Target sequence: MKNPHIKGMESDVIVTLKDPDFIRQSRIDMNVYLFYREIEYNNKNYHMCVVTSKIKRFIITAYITDRIKEGVQIWKK

Starting binder sequence: QVQLQESGGGLVQPGGSLRLSCAASGTTDSTVIMGWYRQAPGKERELVASIIGPPITDYAESVEGRFTISRDNVKNTLYLQMNSLKPEDTAMYYCRDLLSGSWGQGTQVTVSS

Computed backbone of the complex, before any changes:
């Protein structure tokens, strides 16, 4: 799994999984969990989102976003 | 580059409890998706429980409700609390870091029948 727009941010992906600010469960696939952590990028505040599969036990994708649309929040730091 | 060392196995009576530990060292930054596996003699290694960061956990049906996986990110230690143990839980238990693919050397759990 690689996403070109997060190149050079692999440690942010790891920290997001270890120390997320909150987690949402996908409404589309209940085995999918979206880990969110606030980050600063180009002097603006965004979130790193790391999308995981509970049953496949891997990272599906990761990206930076200013919008949190999908899923139901199931955990907060 | 991740070293994993299990401990806490032993001999226990049916209905008893054990707590397994898996200490991670080396490049532990990446130990964010981890699991416990077990292998009984003559059988293939099977997943028992997995964790993605805290708190996302998953369990094999045969252990759900009896076993609890947890992780201490400060100590870089993975745990498996095993309650209501049965003879069929007898196996070598291994922890695994799923991103690196690394395995520990295992700890034996024997539930006397």
């Amino acid at each position: 799994m690689k996403n070109p727009h997060i190149k050079g941010m692999e440690s942010d992906v790891i920290v997001t999984l270890k120390d997320p600010d909150f987690i949402r469960q996908s409404r589309i696939d209940m085995n999918v969990y979206l880990f969110y952590r606030e980050i600063e990028y180009n002097n603006k505040n965004y979130h790193m989102c790391v999308v995981t599969s509970k049953i496949k036990r891997f990272i599906i994708t990761a990206y930076i976003t200013d919008r949190i649309k999908e899923g139901v929040q199931i955990w907060k730091k | 580059q991740v070293q994993l060392q299990e401990s806490g196995g032993g001999l226990v009576q049916p209905g008893g409890s054990l707590r397994l530990s898996c200490a991670a060292s080396g490049t532990t930054d990446s130990t964010v998706i981890m699991g416990w596996y077990r292998q009984a003699p003559g059988k293939e290694r099977e997943l028992v429980a997995s964790i993605i960061g805290p708190p996302i956990t998953d369990y094999a049906e045969s252990v759900e409700g009896r076993f609890t996986i947890s992780r201490d990110n400060v100590k870089n230690t993975l745990y498996l609390q095993m309650n209501s143990l049965k003879p069929e839980d007898t196996a070598m238990y291994y922890c695994r870091d799923l991103l690196s693919g690394s395995w520990g050397q295992g700890t034996q759990v024997t539930v006397s029948s």

The target is a DUF4258 domain-containing protein from a Methanosarcinales archaeon, possibly a single domain of it. The binder is a nanobody, numbered sequentially along its chain rather than by an antibody scheme. Nothing here has been assayed: all structures and all effects on binding are model predictions.

The site includes the target's helical residues Ile14, Leu17 and Lys18, strand residues such as Ile23, Tyr33, Phe35, Thr52, Arg57, Phe58, Ile59 and Trp75, and loop residues Pro20, Lys54 and Ile55. In the starting complex, the binder's CDR1 lies against the helix and reaches target Arg57 and Phe58. CDR2 covers a largely hydrophobic strand surface and also meets Arg57, as do the binder's framework Leu47 and CDR3 Leu98.

Our model estimates that the first swap, D58L in CDR2, greatly diminishes binding. Binder Asp58 rests against target Lys54 and forms a salt bridge with target Arg57. With leucine there, no reliable pose emerges. The likely cause is that an uncharged, hydrophobic side chain cannot replace a carboxylate between basic neighbors.

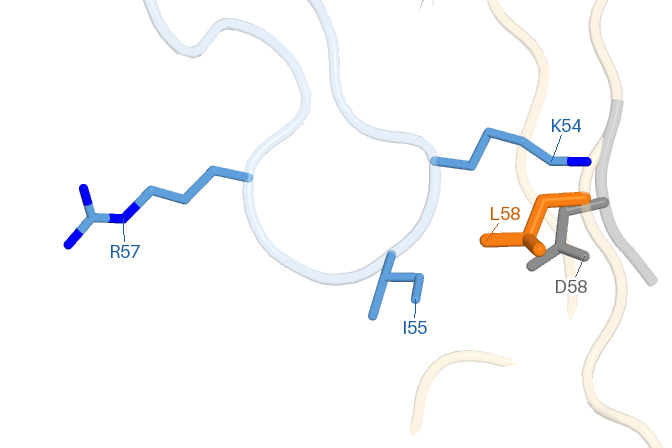
D58L beside target Lys54, Ile55 and Arg57, with the old side chain in gray, the new one in orange and target residues in blue, as in all the close-ups. The close-ups each come from a single predicted structure, whose polar contacts are dashed; only those that persist from model to model count as bonds in the text.

The predicted interaction between the target and the I52L variant suffers badly. Binder Ile52, in CDR2, sits against target Phe35 and Thr52, whereas leucine reaches only Phe35. Binder Leu47 also loses target Arg57, and binder Ile56 loses target Lys54. Since the two side chains are isomers, the position of the branch seems to matter as well as hydrophobicity.

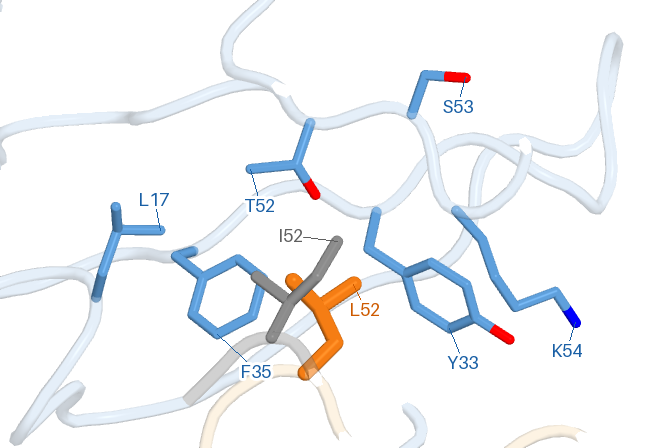
I52L with target Leu17, Tyr33, Phe35, Thr52 and neighboring residues.

The G53L variant is expected to bind far more weakly than the best design so far, which is still the starting sequence. Binder Gly53, in CDR2, only grazes target Leu17. With leucine the binder adopts a different pose, in which the new side chain merely brushes target Ile23. The original arrangement may have no room for a side chain here.

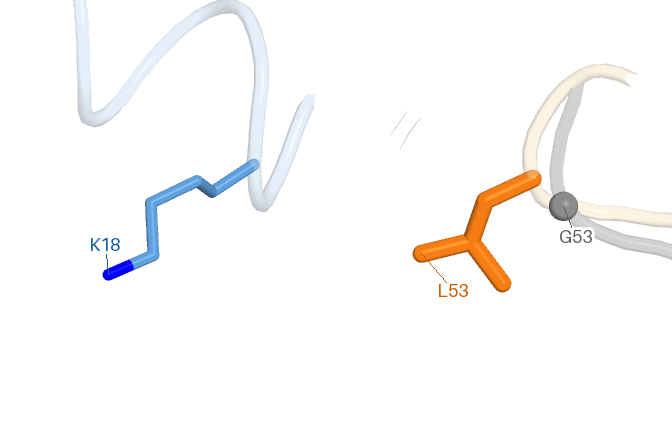
G53L near target Lys18, with the old binder laid onto the new pose.

According to the prediction, I52N makes the binder much worse at holding the target. The contacts of binder Ile52 with target Phe35 and Thr52 give way to a complex that cannot be modelled with confidence. Asparagine is of broadly similar size, but its polar amide is probably a poor partner for this nonpolar patch.

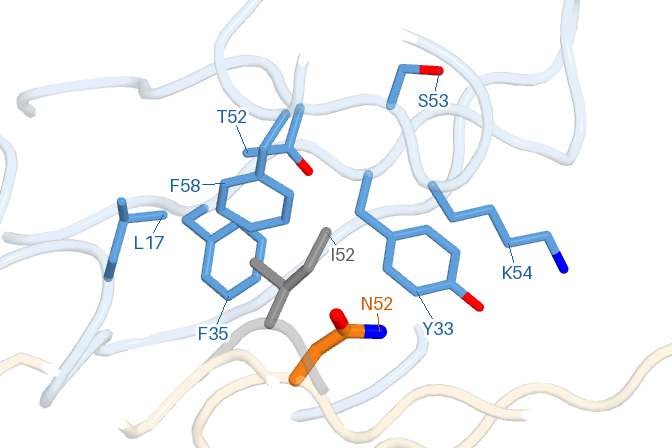
I52N among target residues including Leu17, Phe35, Thr52 and Phe58.

The G53Y swap severely compromises predicted affinity for the target. Where the binder's glycine lay lightly against target Leu17, tyrosine leaves the model without a dependable pose. As with leucine, the added bulk may not fit, or the loop may need a backbone conformation that glycine adopts most easily.

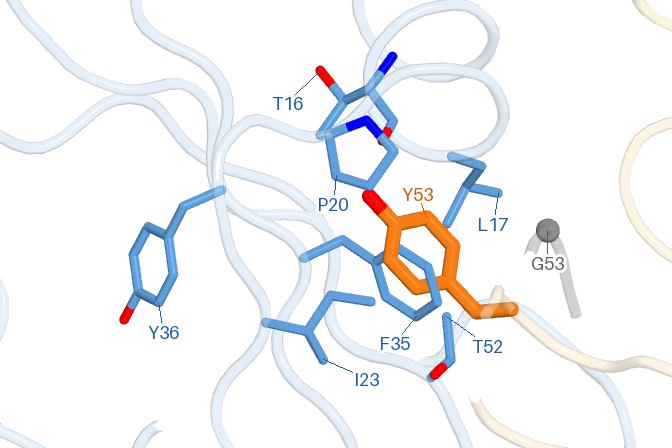
G53Y laid onto the earlier design's pose, near target Leu17, Pro20, Ile23 and Phe35.

Our model estimates that I33P, in CDR1, sharply reduces binding. Binder Ile33 contacts target Arg57 and Phe58; proline keeps only Phe58, and the pose shifts. Binder Asp29 gains a salt bridge to target Lys18, but the backbone of binder Thr28 and Asp29 no longer hydrogen-bonds to that lysine, and binder Val32 leaves target Ile14. Proline's compact ring probably cannot cover the surface that isoleucine does.

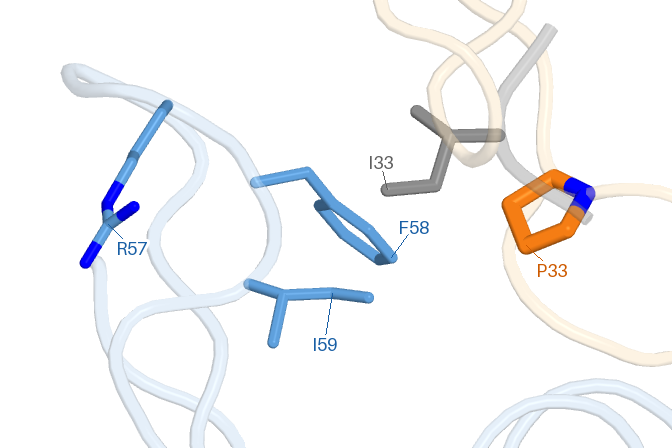
I33P with target Arg57, Phe58 and Ile59.

The modelled interaction also suffers in the T57S variant, though less severely. Binder Thr57, in CDR2, makes only glancing contact with target Lys54, and so does serine. The contacts do not explain the loss, although threonine's branched side chain may help hold the strand in shape.

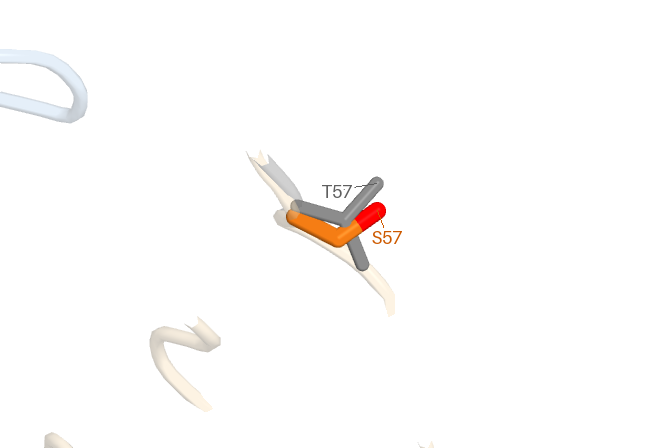
T57S, with no target residue close enough to be drawn.

The I33R variant is expected to bind much more weakly than the best design so far. Arginine keeps the contact with target Phe58 and adds a hydrogen bond to the backbone of target Lys54, but gives up target Arg57. Binder Leu47 loses its contact with Arg57 too, and binder Ser50 its hydrogen bond. Both swaps at position 33 thus release Arg57, which suggests that isoleucine helps seat it; here, like charges may add to the cost.

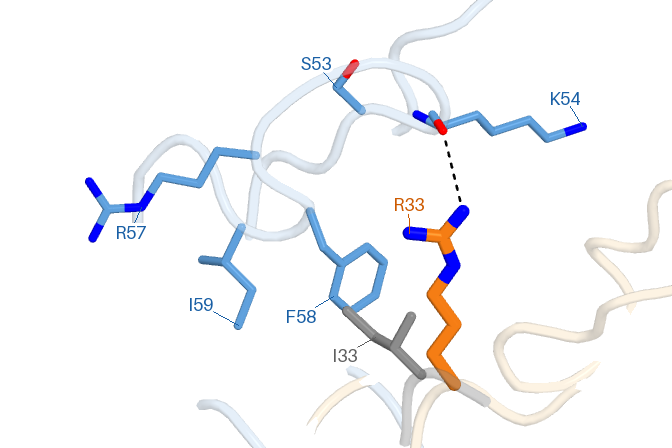
I33R with target Ser53, Lys54, Arg57, Phe58 and Ile59.

According to the prediction, D58R leaves the binder far less able to hold the target. The new arginine lies against target Lys54 and Ile55, and the salt bridge to target Arg57 is gone. Binder Ile33 moves from Arg57 to target Ile59, and CDR1 loses its backbone hydrogen bonds to target Lys18. Despite some new contacts elsewhere, reversing the charge beside a basic patch appears costly.

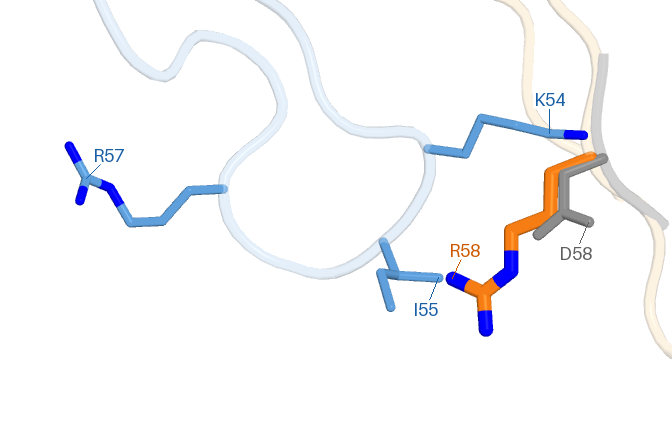
D58R with target Lys54, Ile55 and Arg57.

The P54M swap in CDR2 strongly compromises computed affinity. Binder Pro54 skims target Leu17, Lys18, Pro20, Ile23 and Phe35, whereas methionine finds no consistent partner. Binder Thr28 and Asn73 also lose their hydrogen bonds to Lys18. Proline may serve by stiffening the turn and fitting a shallow surface, which a long, flexible side chain does poorly.

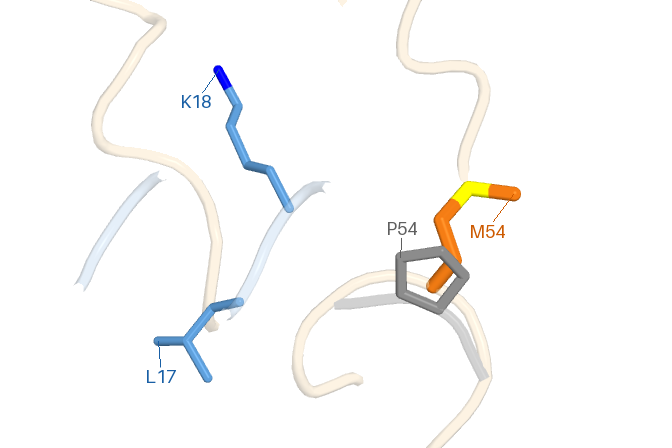
P54M with target Leu17 and Lys18.

Our model estimates that P55F, at the next CDR2 position, diminishes binding. Like binder Pro55, phenylalanine contacts target Ile23 and Trp75, and binder Pro54 now settles against target Pro20. However, the backbone hydrogen bonds from CDR1 to target Lys18 disappear. The larger ring finds no new partner and may nudge the binder out of its best fit.

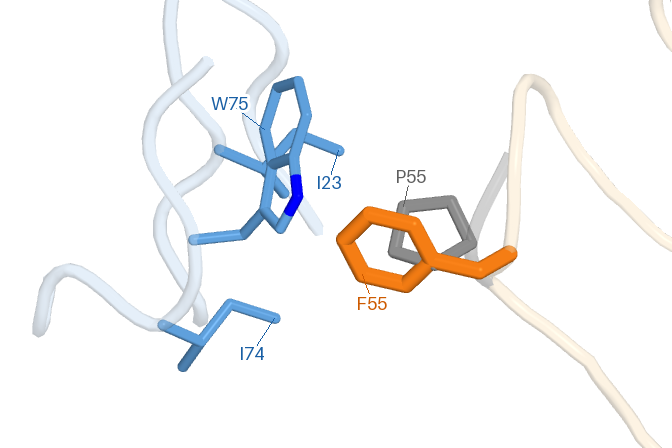
P55F with target Ile23, Ile74 and Trp75.

The predicted interaction with the G53E variant suffers heavily. Glutamate replaces the binder glycine beside target Leu17, and no credible pose results. Aliphatic, aromatic and acidic side chains have all fared badly here, pointing to a limit on space or backbone geometry more than to any one chemistry.

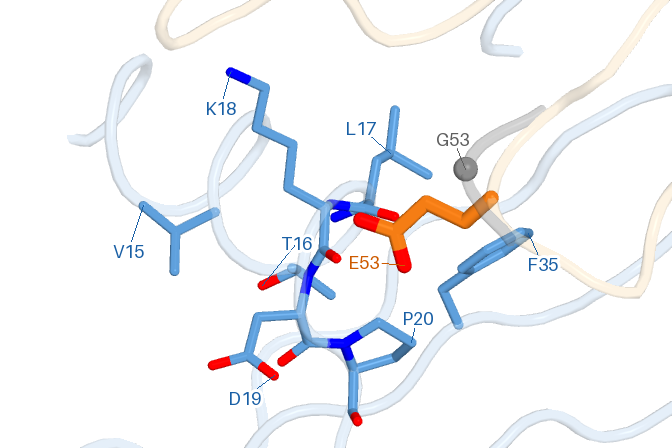
G53E laid onto the earlier design's pose, near target Leu17, Lys18, Asp19, Pro20 and Phe35.

The S50T variant is predicted to show much weaker binding than the best design so far. Binder Ser50, in CDR2, both touches target Arg57 and hydrogen-bonds to it. Threonine keeps the touch but loses the bond, and a new contact between binder Pro54 and target Pro20 does not compensate. The extra methyl group may prevent the hydroxyl from lining up with the arginine.

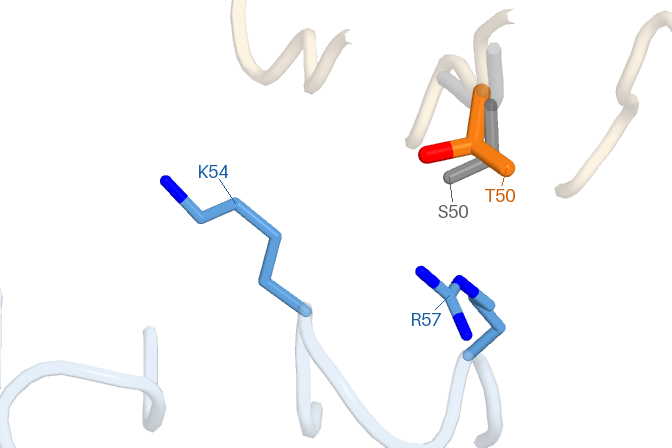
S50T with target Lys54 and Arg57.

According to the prediction, P55V makes the binder better at holding the target. Valine keeps proline's contact with target Trp75 and gives up target Ile23. Binder Pro54 now sits against target Pro20 and Trp75, and the backbone of binder Thr57 hydrogen-bonds to target Lys54, while binder Asp29 and Asn73 lose hydrogen bonds to target Lys18. A compact side chain may let the loop tip settle against the tryptophan in a way that phenylalanine does not. P55V is carried forward, and this variant becomes the best design so far.

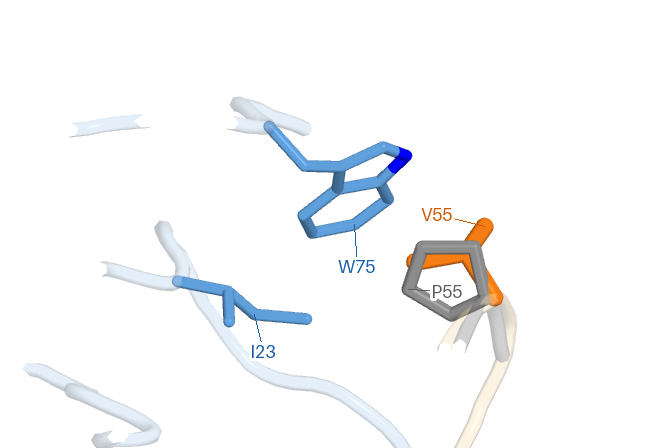
P55V with target Ile23 and Trp75.

Added to that design, the I56F swap drastically compromises predicted affinity. Binder Ile56, in CDR2, nests among target Ile23, Tyr33, Phe35 and Lys54. With phenylalanine the model cannot place the binder reliably, probably because the ring is too large for a pocket that isoleucine already fills.

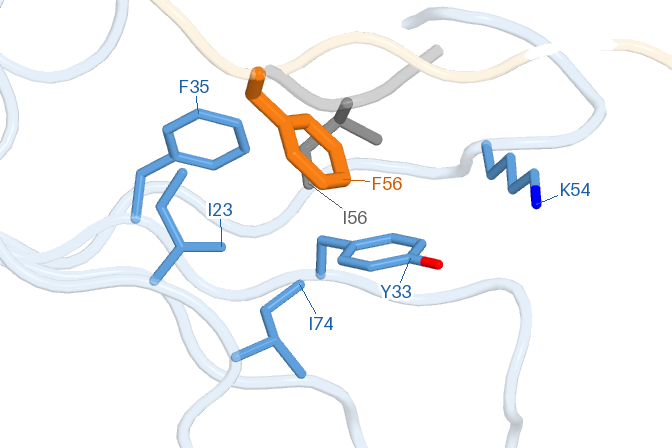
I56F with target Ile23, Tyr33, Phe35, Lys54 and Ile74.

Our model estimates that S50T, now made alongside Val55, diminishes binding. This time threonine loses serine's hold on target Arg57 altogether and only grazes target Lys54 and Phe58. Binder Ile33 also loses Arg57, and the salt bridge from binder Asp58 breaks. In both backgrounds, a single added methyl group seems to disturb how the binder holds this arginine.

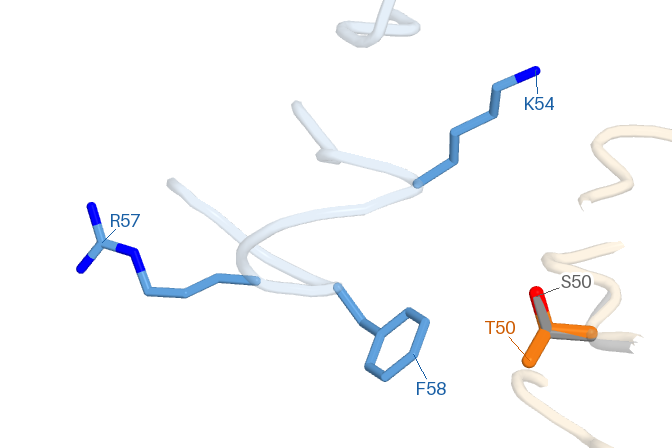
S50T with target Lys54, Arg57 and Phe58.

The modelled interaction between the target and the I52F variant suffers greatly. Phenylalanine keeps isoleucine's contacts with target Phe35 and Thr52 and extends to target Leu17, Arg57 and Phe58. Meanwhile, binder Val32 comes away from target Lys18, and binder Leu47 and Ser50 no longer lie against Arg57. The ring appears to gain contacts at its neighbors' expense, consistent with a position matched to isoleucine's shape.

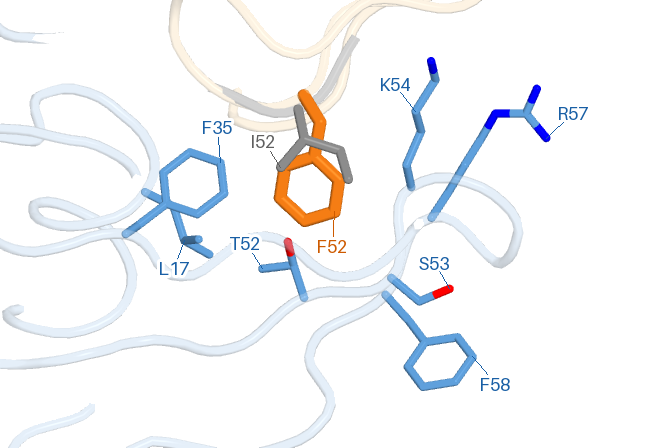
I52F among target residues including Leu17, Phe35, Thr52, Arg57 and Phe58.

The D58Y variant is expected to bind more weakly than the best design so far. Tyrosine lies along target Lys54 and Ile55 but cannot form aspartate's salt bridge to target Arg57. Binder Leu98 gains target Phe58, while binder Ile33 loses Arg57 and CDR1 loosens from the target helix. Every replacement at position 58 removes the negative charge, the likeliest shared reason for their losses.

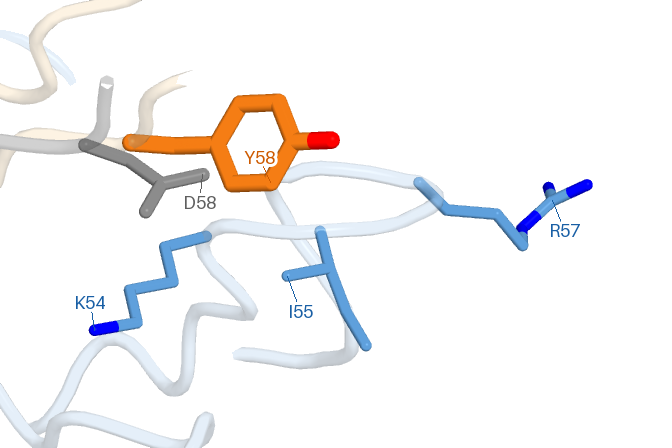
D58Y with target Lys54, Ile55 and Arg57.

According to the prediction, L98F in CDR3 improves the binder's hold on the target. Leucine and phenylalanine both rest on target Arg57, but the aromatic ring offers a broader face and may allow a cation–π interaction. Binder Leu99 gains a contact with target Ile59, while the backbone hydrogen bonds from binder Thr28 to target Lys18 and from binder Thr57 to target Lys54 are lost. L98F is kept alongside P55V.

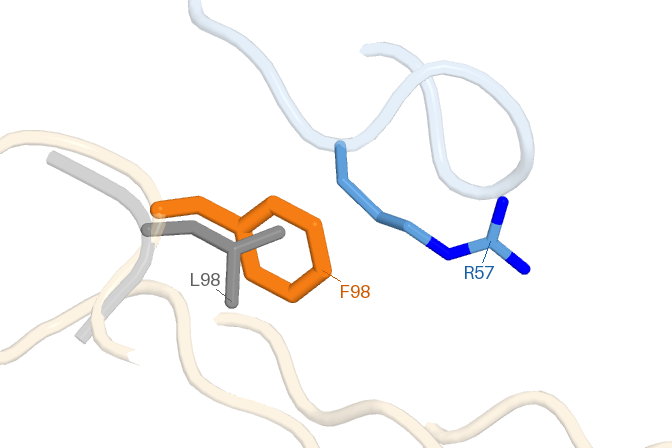
L98F with target Arg57.

The best design overall carries P55V and L98F. It is predicted to bind far better than the starting nanobody, and its interface is modelled with confidence.

Final binder sequence: QVQLQESGGGLVQPGGSLRLSCAASGTTDSTVIMGWYRQAPGKERELVASIIGPVITDYAESVEGRFTISRDNVKNTLYLQMNSLKPEDTAMYYCRDFLSGSWGQGTQVTVSS

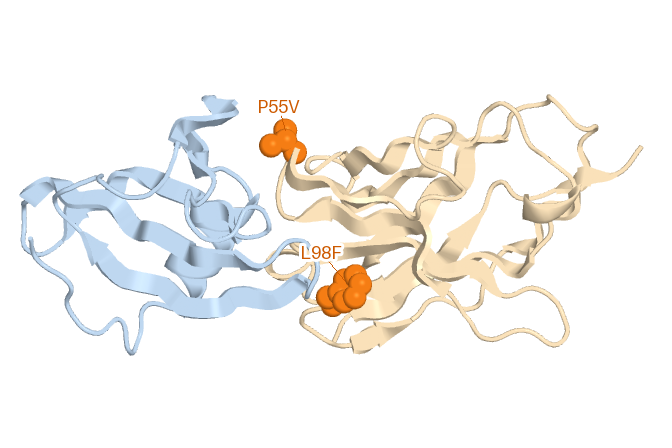
The whole final complex, with the target in pale blue, the binder in pale orange and the side chains changed by P55V and L98F as orange spheres.

The predictions favor a binder that surrounds target Arg57. On the binder, this calls for an aspartate at 58 to form the salt bridge, a serine at 50 to supply the hydrogen bond, and hydrophobic support from Ile33, Leu47 and an aromatic ring at 98. They also favor a closely fitted CDR2, with Ile52 on target Phe35 and Thr52, and Ile56 among target Ile23, Tyr33, Phe35 and Lys54. Between these, the binder does best with glycine at 53, proline at 54 and a compact valine at 55, the last two meeting target Trp75. Binder Val32 covers the target helix and Leu99 reaches target Ile59. The starting hydrogen bonds to target Lys18 appear dispensable, as the final design does without them.

The changes to avoid, on these predictions, are removing the acid at binder position 58, adding bulk at 50 or 53, placing aromatic rings at 52, 55 or 56, and putting proline or arginine at 33. Even conservative swaps at 52 and 57 are disfavored. A side chain that touches more of the target is not expected to help if it pulls its neighbors away from Arg57.